Substitutions in a minibinder against UPF0235 protein EOO59_01235

The starting design is a helical minibinder of 81 residues, set against strands and loops of UPF0235 protein EOO59_01235 from Cytophagales. All structures and outcomes here are predicted by a model, and none is measured.

Target sequence: MTLHLHAKPNARRNQLLPGPDGRWTVRLAAPPQAGQANAELLAFLAGVFGVPKRDVQLLSGHAAPFKKVEIRGLSDEAGTQLLARYGP

Starting binder sequence: GEEELGEEELEEVLEMIDEMAEMLRNMGYPLSESMIRRLKRIARRDRRKMRRVIAEYYDFFPDSHHEAFKRFLKRLLRVLQ

The two are predicted to dock like this:
């Protein structure tokens, strides 16, 4: 499945929250520099979706706060059910 | 030569970055102050990298909801060309 995320680094803890347009906001307990927030994002999402880290890939947004991430090894239905925990 | 913006083009791009940040704030996608400074640093140093970053912004937003913003980003991409 593919996620569209607005990443907000320098947070106190990692959080996945609903965002505008039916998309997601992710707060990251990592600074934005030197790929640190990107690495934290991928590790956090691997935990959320219960997949190995190698199955979480940043598709775009390496230098932007707006990220596309692919999650492999998970059906769209299963991913949507997991995301329902974080929705309104 | 180097792939840097001319002085006039750079002033225009820096102003457009501020305008982009305001549009994003109004759309519910505010950029942090540190991110705005980072974008301006990229614009000063590396025209091609700035163009790639703006293309990532363009790709993120759906065509159906943010047409004016996407038209603005196309204009910025032309200045960076």
């Amino acid at each position: 499945m593919t996620l569209h995320l607005h990443a907000k680094p320098n947070a106190r803890r990692n959080q996945l929250l609903p965002g505008p347009d039916g998309r997601w906001t992710v707060r990251l307990a990592a600074p934005p520099q030197a790929g640190q927030a990107n690495a934290e994002l991928l590790a956090f999402l691997a935990g959320v979706f219960g997949v190995p880290k190698r199955d979480v890939q940043l598709l775009s947004g390496h230098a932007a706060p707006f990220k596309k991430v692919e999650i492999r090894g998970l059906s769209d239905e299963a991913g949507t059910q997991l995301l329902a925990r974080y929705g309104p | 030569g180097e792939e840097e913006l001319g002085e006039e083009e750079l002033e225009e791009v820096l102003e457009m970055i501020d305008e982009m940040a305001e549009m994003l704030r109004n759309m519910g996608y505010p950029l942090s102050e540190s991110m705005i400074r980072r974008l301006k640093r990229i614009a000063r140093r590396d025209r091609r990298k700035m163009r790639r970053v703006i293309a990532e912004y363009y790709d993120f937003f759906p065509d159906s909801h943010h047409e004016a913003f996407k038209r603005f980003l196309k204009r910025l991409l032309r200045v960076l060309q």

Binder residues L24, Y29, L31, Y57, F60 and F61 gather around the target's F66. Beside this cluster, the binder's E56 hydrogen-bonds to a target loop and its D59 forms a salt bridge with target K68, while its Y29 and H66 hydrogen-bond to target D21. Each candidate makes a substitution in the binder and is compared with the incumbent, the best design so far.

What does F60V do in the third helix?

Result: The candidate ranks far lower. Phenylalanine lies against target H4, L5, F66 and K67, whereas with valine the binder cannot be placed reliably. The short, branched side chain probably cannot span this patch of strands.

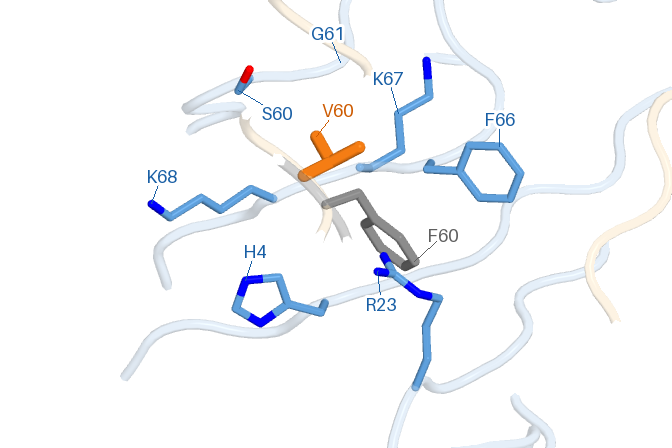
F60V, with the old side chain gray, the new one orange and target residues, including H4, R23, F66 and K67, blue. In every panel, a dashed line is a polar contact in that particular model; a bond that most other predictions lack is treated as absent in the text.

How does E56D, in the same helix, fare?

Result: The modelled interface deteriorates sharply. Glutamate hydrogen-bonds to the backbone of target G61 and H62, and the aspartate version has no dependable placement. The charge is unchanged, so reach seems to matter.

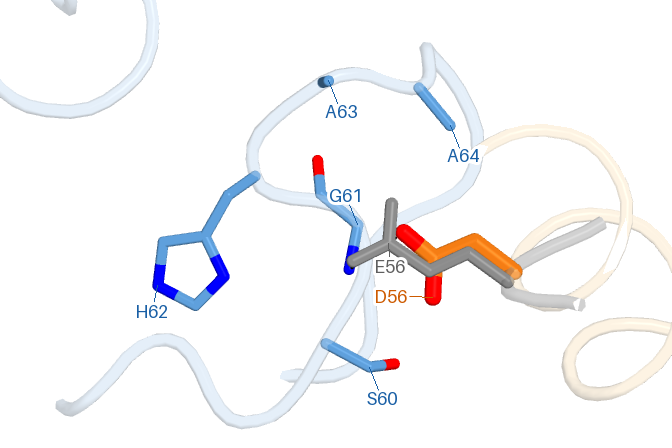
E56D beside target residues S60 to A64.

And E56L?

Result: This ranks far lower too, again without a trustworthy pose. Leucine cannot accept hydrogen bonds through its side chain. Together with aspartate, it suggests that the target loop calls for both length and polarity.

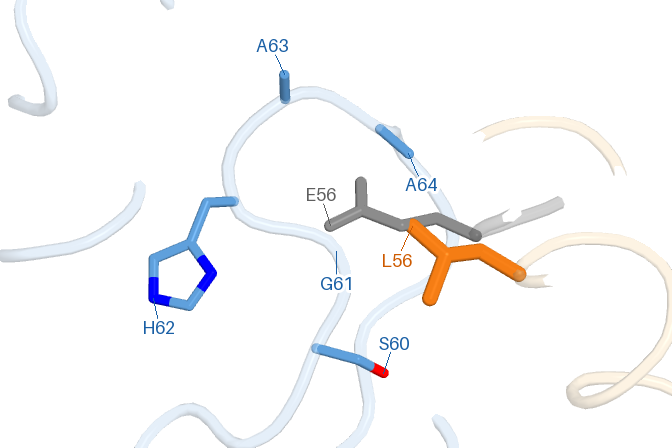
E56L beside target residues S60 to A64.

What follows from R38K in the second helix?

Result: The ranking stays about the same. Arginine only grazes target P32 and A63, and lysine grazes A63. Binder E56 loses its hydrogen bond to target H62 at no evident cost, and the incumbent stays.

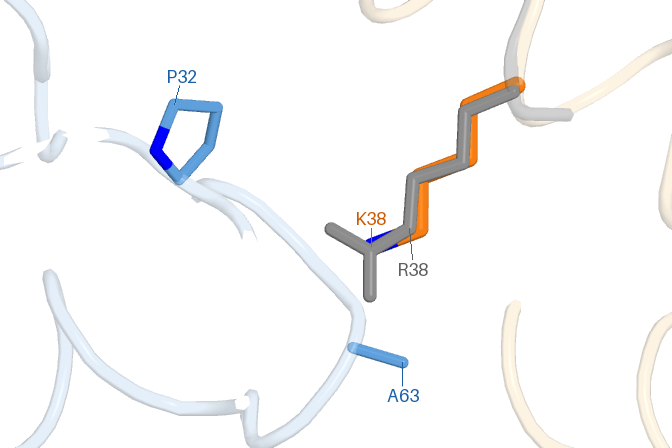
R38K near target P32 and A63.

How does the third helix take F61Y?

Result: The candidate falls far below the incumbent. Phenylalanine rests against target F66, but tyrosine leaves the binder's position uncertain. Its hydroxyl may lack room or a polar partner in the cluster.

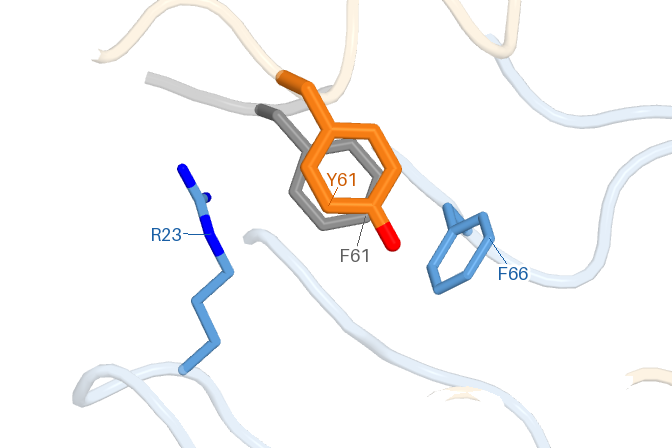
F61Y with target R23 and F66.

What about Y58W, also in the third helix?

Result: The modelled interface improves, and Y58W is carried forward. Neither ring keeps a steady contact with the target, but binder E56 gains a hydrogen bond to the backbone of target A64. The larger ring may act indirectly, by adjusting how the helix sits.

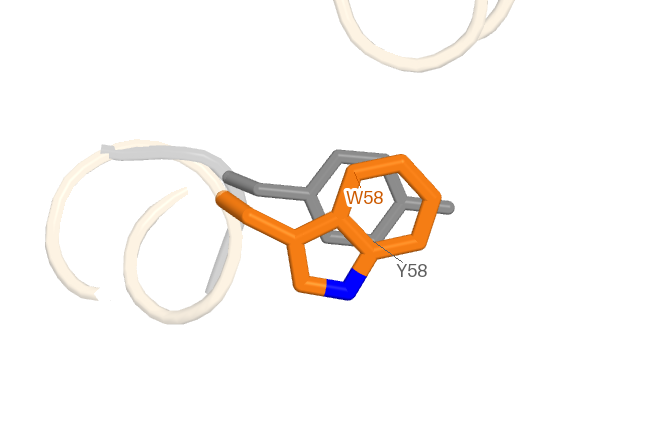
Y58W, with no target residue close enough to draw.

Does G1S, at the binder's N-terminus, matter?

Result: The candidate is about level with the incumbent and is not kept. Neither glycine nor serine has a lasting contact with the target.

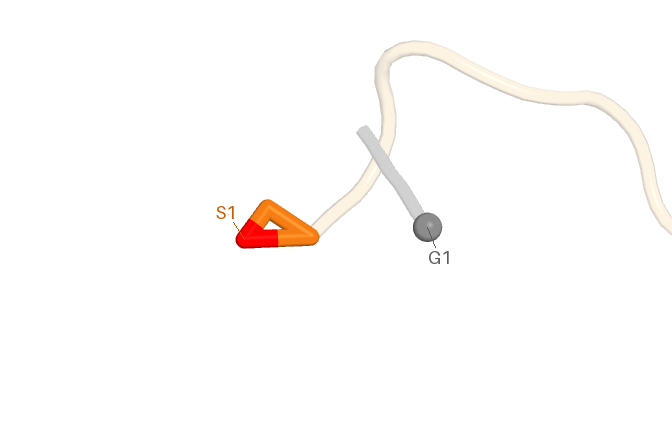
G1S, with the old binder laid onto the new pose and no target residue nearby.

What happens with M35E in the second helix?

Result: It ranks far higher, making M35E/Y58W the incumbent. Glutamate lies against target P65 as methionine did. Elsewhere, binder R38 gains a hydrogen bond to the backbone of target A63, and binder V53 now meets that alanine. The new carboxylate may help orient R38, about a helical turn away.

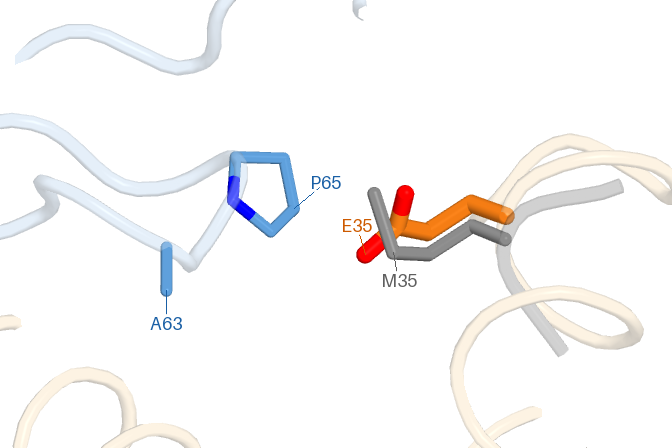
M35E next to target A63 and P65.

How does G1S behave on this new background?

Result: Again the ranking hardly moves. The terminus still holds no steady target contact, and glycine stays.

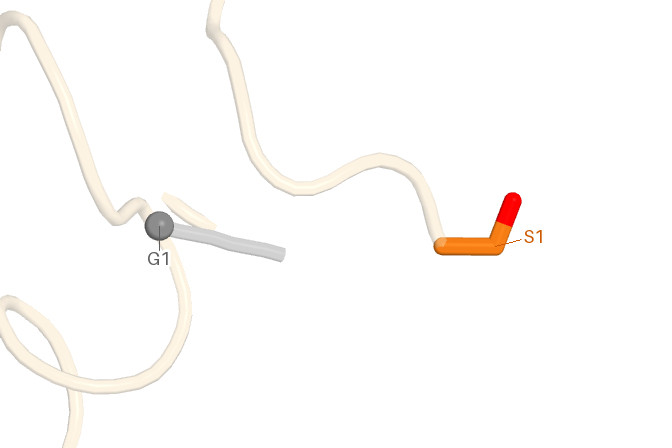
G1S, with the old binder superimposed on the new pose and no target residue in range.

What does E15A do in the first helix?

Result: The modelled interface is essentially unchanged, and the incumbent stands. Neither residue engages the target, which probably explains why the charge is dispensable.

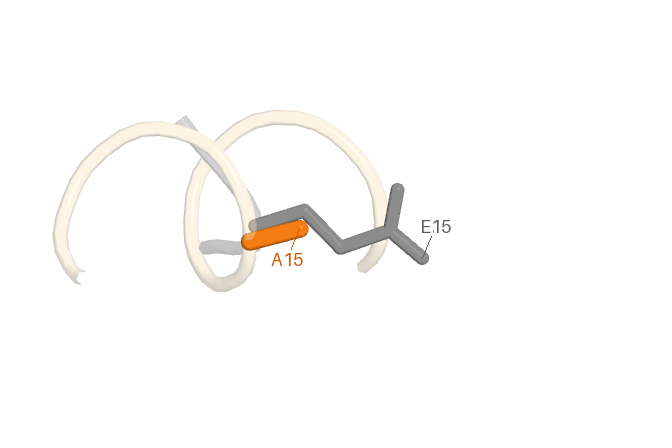
E15A, with no target residue near enough to show.

How about L31D, in the loop after the first helix?

Result: The candidate ranks lower. Leucine's contact with target F66 gives way to a hydrogen bond from aspartate to target H6. Although binder V53 and F60 pick up contacts with target A64 and K67, respectively, the gains apparently do not repay putting a charge at the edge of the nonpolar cluster.

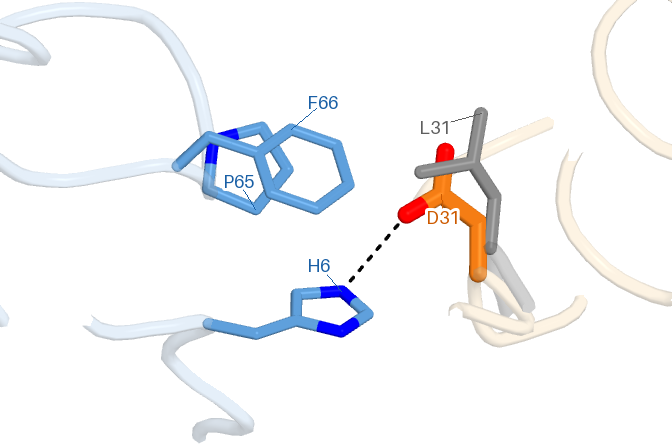
L31D among target H6, P65 and F66.

What comes of F60Y?

Result: It ranks about the same and is not adopted. Tyrosine preserves the contacts with target H4, L5, R23 and F66 and also reaches K67, a contact the incumbent now lacks, while binder V53 leaves target A63. Unlike binder position 61, this site seems to accommodate a hydroxyl.

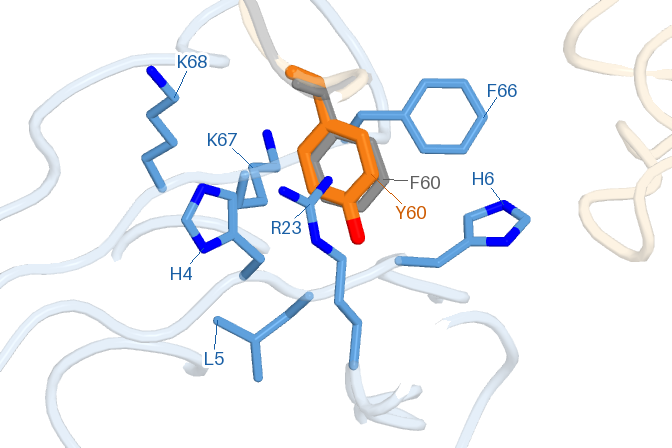
F60Y against target H4, L5, R23, F66 and K67.

And F60A?

Result: The modelled interface deteriorates greatly. Alanine keeps the backbone hydrogen bond to target R23 and still touches F66, but no longer packs against H4, L5 or R23. Contacts with target G61, A63 and P65 are also lost elsewhere, though binder E56 now touches A63. With valine and tyrosine, this points to a need for a large, probably aromatic, side chain.

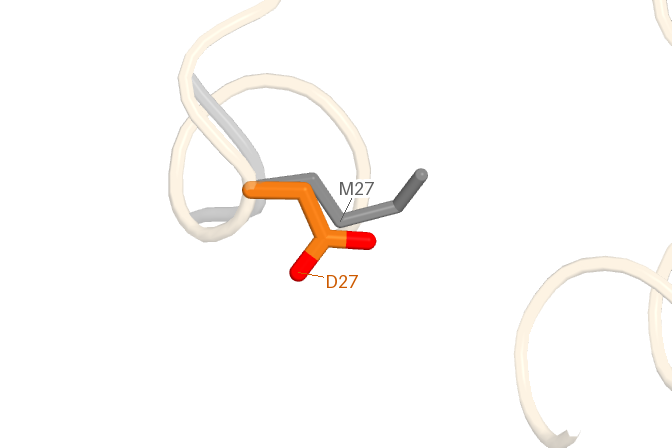
F60A facing target H4, L5, R23 and F66.

What is the effect of M27D in the first helix?

Result: There is no appreciable change, so methionine remains. Both side chains merely brush target P20, and binder F60's added contact with target K67 brings no evident advantage.

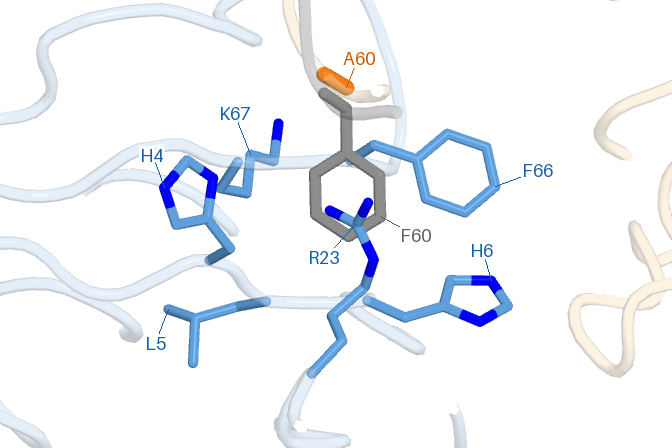
M27D, with no target residue within drawing distance.

How does H66N, in a binder loop, compare?

Result: It ranks below the incumbent. Histidine hydrogen-bonds to target D21, whereas asparagine makes no steady contact, and binder Y29 loses its own bond to D21. Binder F60 gains target K67, but leaving the aspartate without these partners seems to count for more.

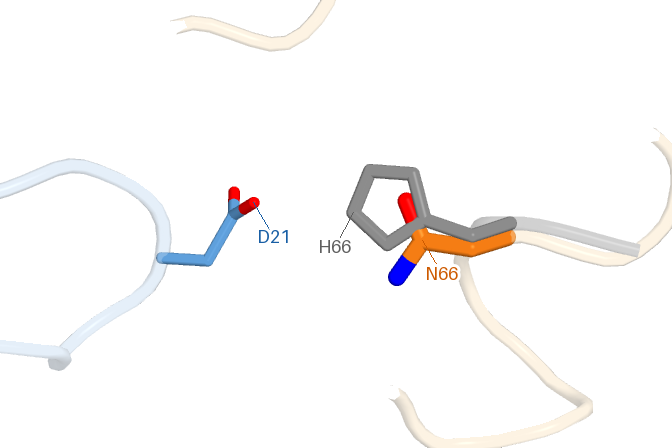
H66N near target D21.

What does P62K bring to the third helix?

Result: The candidate ranks higher and becomes the incumbent. Proline rests on target R23, while lysine sits near the like charge of target K68, so its own contacts do not explain the gain. Replacing proline may let the helix settle, since binder D59, F60 and H66 gain packing against target K68, K67 and D21, respectively.

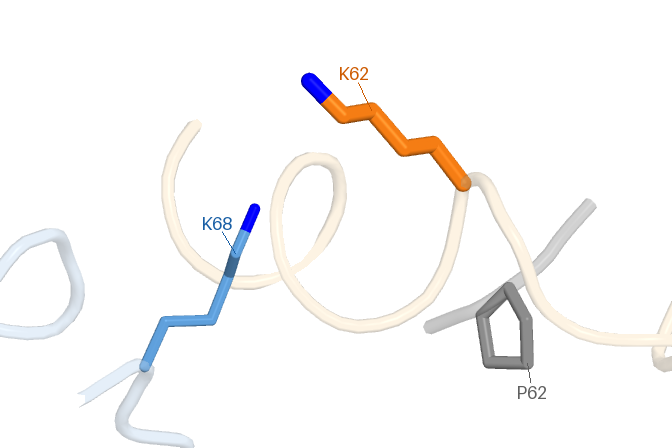
P62K near target K68, with the old binder laid onto the new pose.

Where does Y57F, in the same helix, land?

Result: It lands far below the incumbent. Tyrosine lies across target A64, P65 and F66, and phenylalanine yields no reliable pose. The hydroxyl appears important, but it has no modelled hydrogen bond to the target that would explain why.

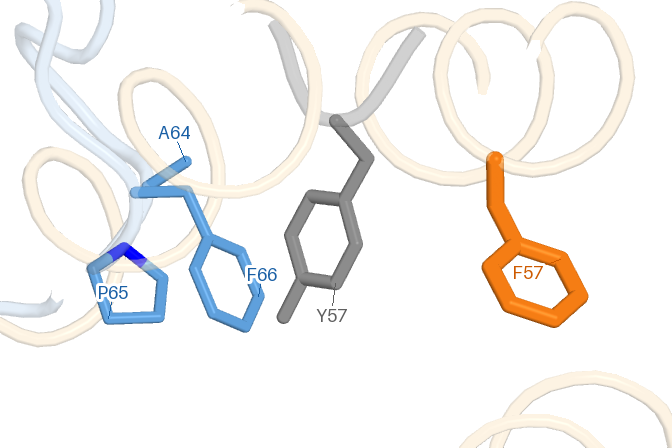
Y57F by target A64, P65 and F66, with the variant laid onto the earlier design's pose.

The best design overall is M35E/Y58W/P62K, which ranks far above the start and has a confidently predicted interface.

Final binder sequence: GEEELGEEELEEVLEMIDEMAEMLRNMGYPLSESEIRRLKRIARRDRRKMRRVIAEYWDFFKDSHHEAFKRFLKRLLRVLQ

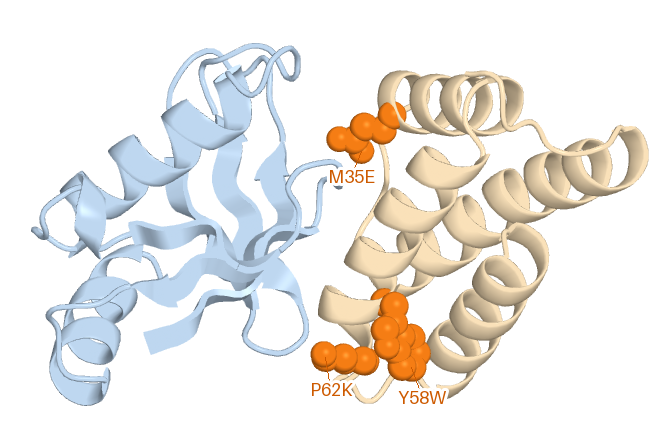
The final complex, with the target pale blue, the binder pale orange and the side chains of M35E/Y58W/P62K as orange spheres.

What, then, does this target want from a binder? The predictions favor a largely nonpolar cradle for target F66, built from binder L24, Y29, L31, Y57, F60 and F61. The binder's rings have distinct preferences: tyrosine over phenylalanine at 57, the reverse at 61, and either at 60.

Around that cradle, they favor glutamate at binder position 56 to hydrogen-bond along the target backbone from G61 to A64, and histidine at 66 to join Y29 at target D21. Binder D59 pairs with target K68, although, like L24 and Y29, it is never varied. Glutamate at 35, tryptophan at 58 and lysine at 62 each improve the modelled interface, apparently through other residues' contacts.

The binder substitutions to avoid, by these predictions, are small side chains at 60, aspartate or leucine at 56, aspartate at 31, asparagine at 66, and removing the hydroxyl at 57 or adding one at 61.